# Minibinder design against a Paraburkholderia DUF2345 domain-containing protein

The target was a DUF2345 domain-containing protein from Paraburkholderia.

Target sequence: SLSAGGRLLASIRNGVRLFCVKAGMKLTAAGGDIDLKALRDSVNVLAKLNITHTANRITITAKDEVMINGGGSYTRWSAGEITSGTSGGFGVHAASRAFTGPDNQGKPMLPMTAPLREDLHFALSALAGEAHRYLNEPYELYKGDSKIGHGLTDEYGRIVVKDHRPGTSAYRVRLSNGGQFDLNVRDALNGSPDHTDRRTNRGERLV

Starting binder sequence: MRRFVYEFEDGRVVTVERRDNRAGVRLGRRFAREHDPSIAAIQRPEDDSEDETSAVAFYITRDRVLEVDITYRRPRRR

This is the structural model for those sequences.
């Protein structure tokens, strides 16, 4: 067994797999929260028998759609409509019922518990595509006019820009040798290269 | 055809020629599924000089493509 009186910390680059053949798995926080986050991809939950959620409040938020299907009977929430369908009965038991005009609580943004955080890694060389790199070179990192970090380039000539967020655009790297890299970063719309495609189509080649 | 240089976290480098930037990014997204971000850089000769080079790179993950305009100014000589 593993026991710690303080903290247990693990930082894993390539993945974690847990497999239990018998007796099951338990995850319990006697105090504090349990957070499950897939910041870029999906959380998938599958059980043969039951999935149970119990709390003082359960909030389900989706940018596009929530769908609950029970044996074919369903309710779907989307932008613009709520639809419930069944081949059987639809029963209502309530002290009162009301149907009023349109109302909504606003369309939710894609829920991120914190801004998407990415560490960007740039390999620095005197020319794009050249094999020669600046190894173990001291550097300063700026965002706009503000210094946000410093370090040494690694064994591959890389620097790290920590905590990059969507919309951040201008970084500057000053190497101790006097060299300077300006890195103007922007998101490509819908995951496609955008307006710069024409300039890169003019016969340039990466090494 | 365009040459794309994909660099992985373990330092491995793969160079592939692709039809256009869209094709290069599509392959980069496949690589990102197996590894963390890949970067392709394209040098733009119209903007280059002895003291300065320029390139466009694509930083690719499963969710995003970042376009990076890179300008390098060499250290002063002598």
């Amino acid at each position: 067994s593993l026991s710690a009186g303080g903290r247990l910390l693990a930082s894993i680059r390539n993945g974690v797999r847990l497999f239990c053949v018998k007796a099951g798995m338990k995850l319990t926080a006697a105090g504090g929260d349990i957070d499950l986050k897939a910041l870029r991809d999906s959380v998938n939950v599958l059980a043969k028998l039951n999935i149970t959620h119990t709390a003082n409040r359960i909030t389900i938020t989706a940018k596009d759609e929530v769908m609950i299907n029970g044996g074919g009977s369903y309710t779907r929430w989307s932008a613009g409509e709520i639809t419930s369908g069944t081949s059987g009965g639809f029963g209502v038991h309530a002290a009162s019922r009301a149907f009023t005009g349109p109302d909504n609580q606003g369309k939710p943004m894609l829920p991120m518990t914190a801004p998407l955080r990415e560490d960007l890694h740039f390999a620095l060389s005197a020319l794009a595509g050249e094999a020669h790199r600046y190894l173990n070179e001291p550097y300063e990192l700026y965002k706009g006019d503000s210094k946000i970090g410093h370090g040494l380039t690694d064994e591959y000539g890389r620097i790290v820009v920590k905590d990059h967020r969507p919309g951040t655009s201008a970084y500057r790297v000053r190497l101790s040798n006097g060299g300077q890299f300006d890195l103007n970063v922007r998101d490509a719309l819908n995951g496609s290269p955008d307006h710069t495609d024409r300039r890169t189509n003019r016969g340039e080649r990466l090494v | 055809m365009r040459r794309f240089v994909y660099e992985f976290e373990d330092g491995r480098v793969v160079t592939v020629e692709r039809r256009d930037n869209r094709a290069g990014v599509r392959l980069g997204r496949r690589f990102a599924r197996e590894h963390d971000p890949s970067i392709a850089a394209i040098q733009r000769p119209e903007d280059d000089s002895e003291d300065e080079t320029s390139a466009v790179a694509f930083y690719i993950t499963r969710d995003r493509v970042l376009e990076v305009d890179i300008t390098y100014r060499r250290p002063r000589r002598r």

All structures and effects on binding were computed rather than measured, and should be read as plausible guesses.

## Outlying positions and binder strand 6

The first candidate changed T to M at position 15, Q to H at 43 and R to Y at 62: a predicted impairment of binding. Of the original residues, only Q43 had reached the target, grazing its A128 and E204 from a loop. The candidate could not be placed reliably, so contacts offered no explanation. The starting design remained the parent sequence, the best so far and the basis for further mutations.

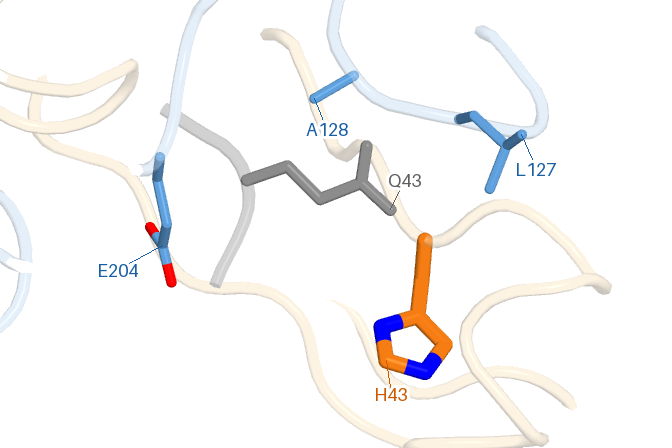
Q to H at position 43, overlaid on the parent pose near target L127, A128 and E204, with the old side chain gray, the new one orange and target residues blue. Dashes in these pictures mark polar contacts in a single prediction; the text follows the consensus of the predictions, so the two can differ.

The next mutation was E to I at position 67, in strand 6, and the candidate was predicted to bind more tightly than the parent sequence. The glutamate had formed a salt bridge with target R186 and hydrogen bonds with target T196 and the D194 backbone, but lay near the negative charge of D194. Isoleucine kept the backbone pairing with target R186 and rested against R186 and A188. The pose shifted, and binder R2 and N21 lost contacts with target D197. Nonpolar packing and relief of repulsion may have outweighed the lost polar bonds. The mutation was kept.

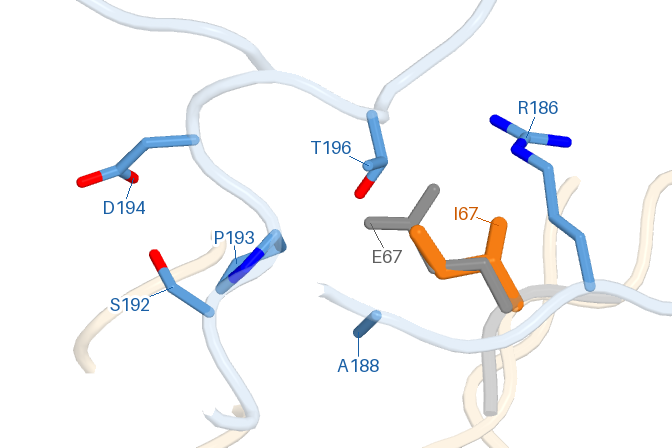
E to I at position 67, with target R186, A188, P193, D194 and T196.

Binding was then examined for E to D at position 7, A to T at 40, I to N at 42 and I to V at 70, giving a computed gain. Binder D7 formed a salt bridge with target R133, while T40 and N42 brushed target H121 and A128, respectively. The smaller V70 still lay against target L183. No single mutation could be credited, and all four were carried forward.

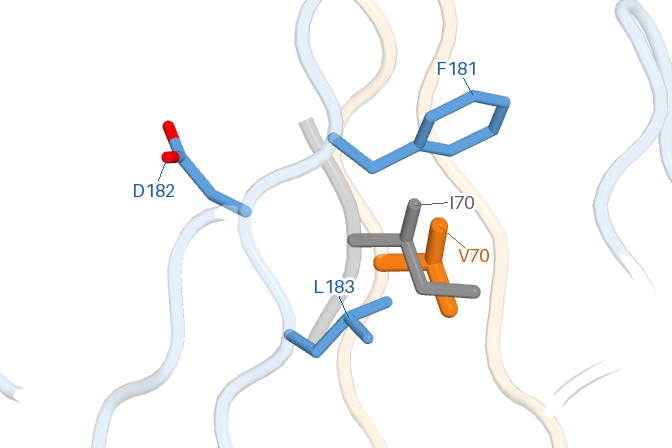
I to V at position 70, with target F181, D182 and L183.

## Binder loops and the strands at the interface edge

With P to A at position 37 and R to Q at 44, predicted affinity rose. Neither loop residue had made a persistent contact, and afterwards Q44 only grazed target E204. Elsewhere, binder E46 gained a salt bridge with target R202, and binder D10 lost its backbone hydrogen bond to target Y156. The benefit may have been indirect. Both mutations joined the parent sequence.

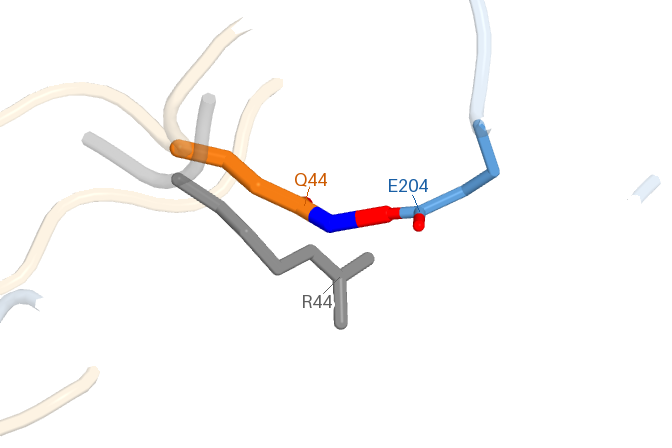
R to Q at position 44, with target E204.

A to T at position 55, in strand 5, was a probable wash in the prediction. Neither residue engaged the target. The pose shifted, restoring the bond from binder D10 to target Y156 and breaking the bridge from binder E46 to target R202, perhaps an even trade. The parent sequence stayed as it was.

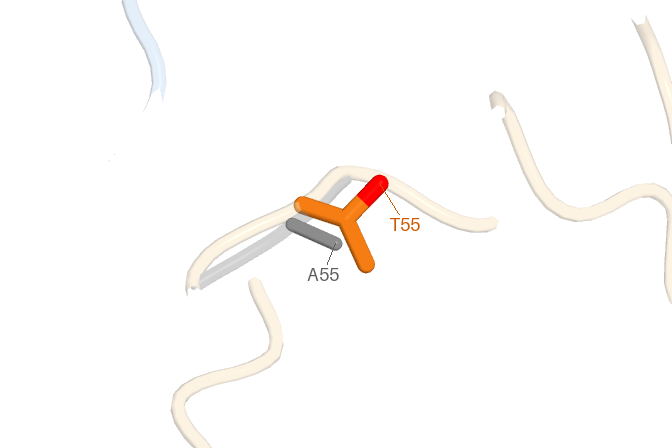
A to T at position 55, with no target residue near enough to draw.

The following candidate changed V to R at position 56 and was modelled as binding about as tightly as the parent sequence. Valine had made no lasting contact, whereas arginine brought its positive charge near target R186, apparently at little net cost. Again, binder D10 regained target Y156 while binder E46 lost target R202. The mutation was not kept.

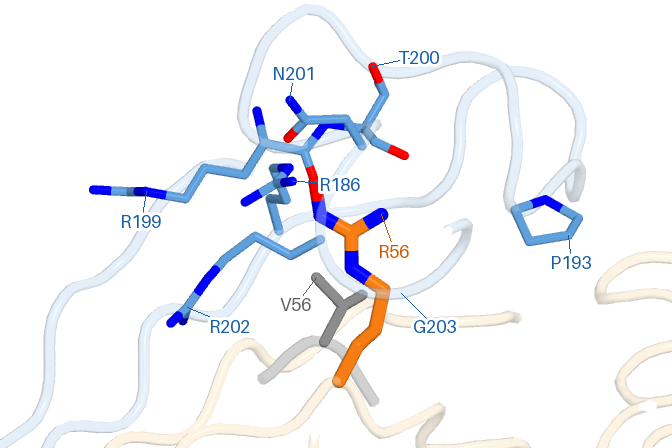
V to R at position 56, with target R186, P193 and R199 through G203.

For V to A at position 5, V to D at 13, Q to Y at 44 and P to L at 75, the result was a large predicted loss of binding. Both valines had rested on target G129, and binder P75 on target N177, G178 and G179. No dependable pose emerged. Shrinking or charging the strand valines might have disturbed the fold, or leucine might have fitted the glycine-rich patch poorly, but the causes could not be separated. All four were dropped.

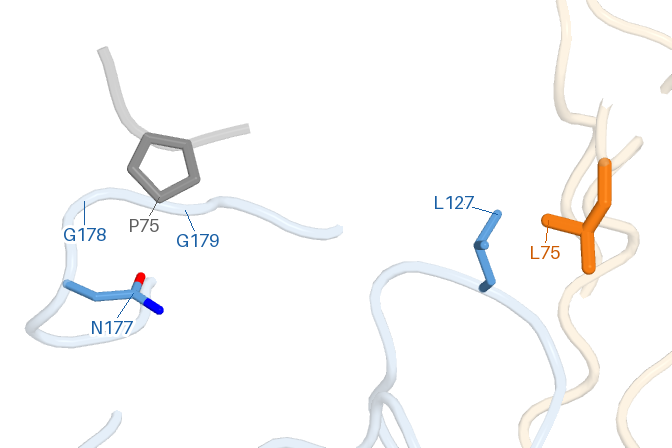
P to L at position 75, overlaid on the parent pose near target L127, N177, G178 and G179.

With S to P at position 38, expected affinity stayed level. This loop position had no stable target contact in either form. Binder R22 and E46 lost salt bridges with target D194 and R202, and binder Y59 lost its packing against target H121, suggesting that these contacts were dispensable here. The parent sequence was retained.

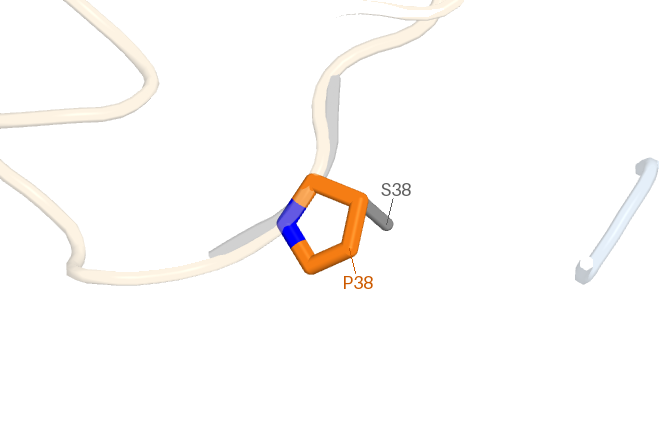
S to P at position 38, with the old binder overlaid on the new pose and no target residue close enough to show.

D to I at position 48, in strand 4, was a predicted improvement. Neither side chain held a consistent contact, although binder D10 recovered its bond to target Y156 and binder Y72 came away from target G179. These changes did not clearly explain the gain, though isoleucine generally suits a strand better than aspartate does. The mutation was carried forward.

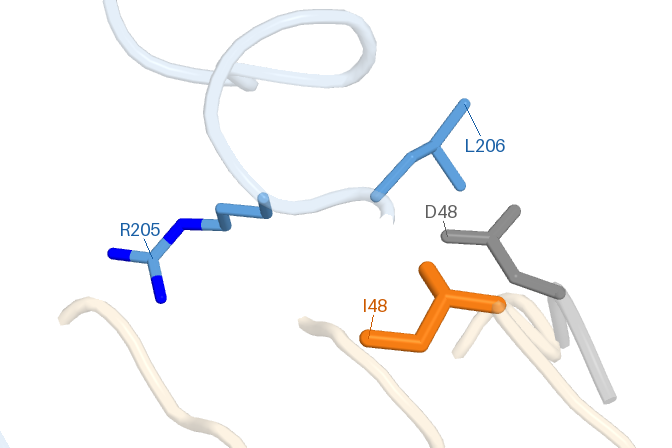
D to I at position 48, with the old binder overlaid on the new pose near target R205 and L206.

## The middle of binder strands 5 and 6

The next candidate carried D to N at position 69 and was predicted to bind far more loosely than the parent sequence. Binder D69 had paired its backbone with target N184, and the candidate could not be positioned with confidence. Asparagine is similar in size but neutral, so the negative charge may have mattered. D69 had formed a salt bridge with target R186 in the starting design, though not in this parent sequence. The mutation was rejected.

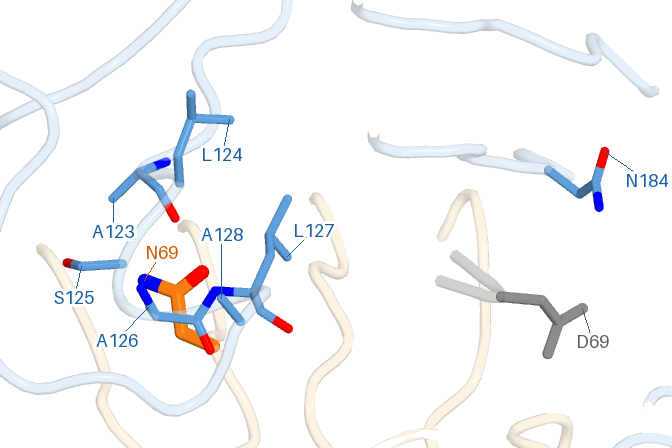
D to N at position 69, overlaid on the parent pose near target A123 through A128 and N184.

Binding was examined for F to M at position 58, and the computed result was a large loss. The aromatic ring had lain against target P193, whereas methionine met target V207 in a shifted pose. Target R40 now formed a salt bridge with binder D63 but also sat near the like charge of binder R62. Aromatic rings stack well on proline, and flexible methionine probably could not provide the same anchor. F58 stayed.

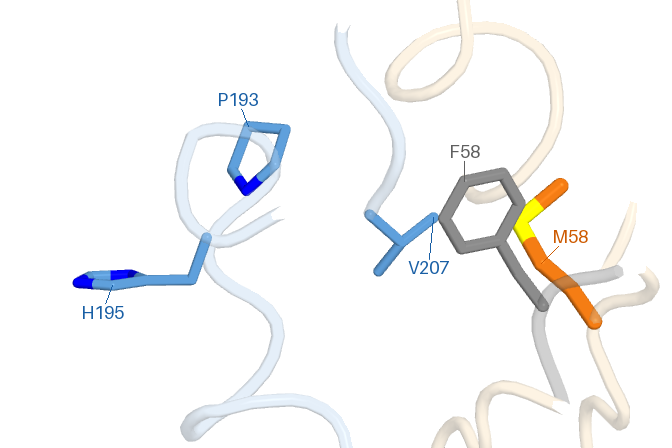
F to M at position 58, with target P193, H195 and V207.

For D to S at position 69, predicted affinity fell sharply. Serine kept the backbone pairing with target N184 and hydrogen-bonded to target R186, but the pose shifted and binder R29 lost its bond to the backbone of target G191. Both neutral replacements had thus fared badly, suggesting that this arginine-rich region favored a carboxylate. D69 was retained.

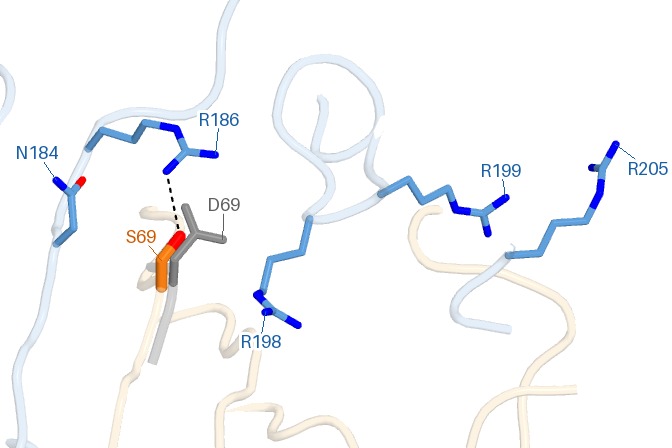
D to S at position 69, with target N184, R186, R198, R199 and R205.

## The binder helix and the ends of strand 6

N to D at position 21, A to T at 55 and D to W at 63 together gave a predicted improvement. Binder D63 had only skimmed target M112, whereas tryptophan spread across target P111, T113, A114 and P115. Binder D21 kept the contact with target P193, and T55 grazed target L127. Binder R22 and V65 gained packing against target P193 and G191, and binder R64 bonded to the backbone of target P115. A broad ring on a largely nonpolar loop was a plausible cause, but it was never tried alone. All three mutations were kept.

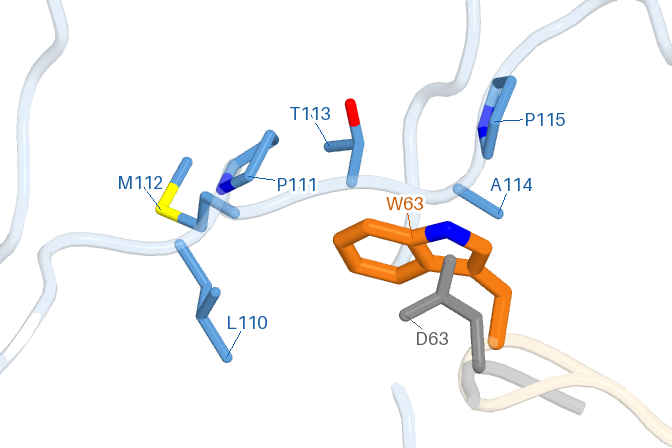
D to W at position 63, with target L110 through P115.

Another candidate combined V to T at position 25, E to L at 46 and T to E at 55, and was modelled as a much looser binder. Binder T25 still met target P193, though with a more polar side chain. Binder L46 brushed target L206, and E55 lost the light touch on target L127. Binder R22, N42 and P45 left target P193, A126 and G129, respectively. New contacts, including a salt bridge from binder D7 to target R133, evidently did not compensate. No single mutation could be blamed, and none was kept.

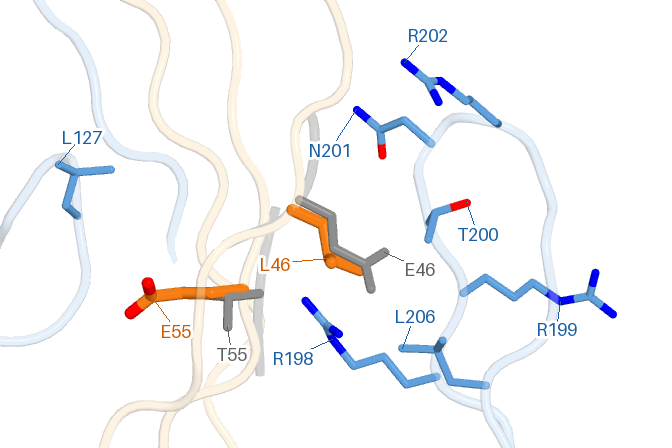
E to L at position 46 and T to E at 55, with target L127, R198 through R202 and L206.

For N to D at position 42, T to G at 71 and R to M at 73, computed binding showed a large loss. Binder D42 lacked the asparagine's contact with target A126, while binder positions 71 and 73 kept their backbone bonds to target D182 and Q180. Binder R22, P45 and V70 lost packing contacts, although D7 and Y72 gained interactions. Glycine may have loosened strand 6, but its effect was not isolated. The candidate was set aside.

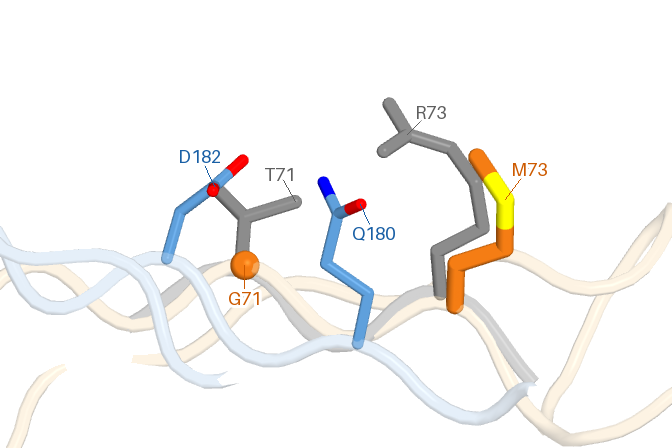
T to G at position 71 and R to M at 73, with target Q180 and D182.

## The whole interface

The best design was the candidate that added D21, T55 and W63 to the previously retained D7, A37, T40, N42, Q44, I48, I67 and V70. It was predicted to bind far better than the start, with a confidently modelled interface.

Final binder sequence: MRRFVYDFEDGRVVTVERRDDRAGVRLGRRFAREHDASITANQQPEDISEDETSTVAFYITRWRVLIVDVTYRRPRRR

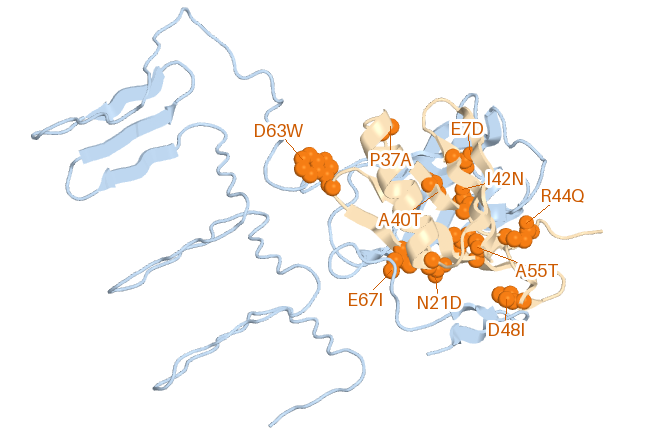
The final complex, with the target pale blue, the binder pale orange and side chains that differ from the start as orange spheres.

Overall, the predictions favored a binder strand, positions 65 to 73, paired through its backbone with target Q180 to A188. Hydrophobic binder residues Y59, L66, V68, V70 and Y72 covered target L120, F122, F181, L183 and V185. Position 67 did better with isoleucine than with an acid near target D194, whereas position 69 favored aspartate near target R186. Around this strand, the predictions favored aromatic F58 against target P193, isoleucine at binder position 48 and, less certainly, a large ring at 63 against target P111 to P115.

The predictions argued against neutralizing binder D69 or exchanging the F58 ring for a flexible chain. Glycine in the pairing strand, and replacement of binder V5, V13, V25 or P75, also appeared in much poorer candidates, though only alongside other mutations.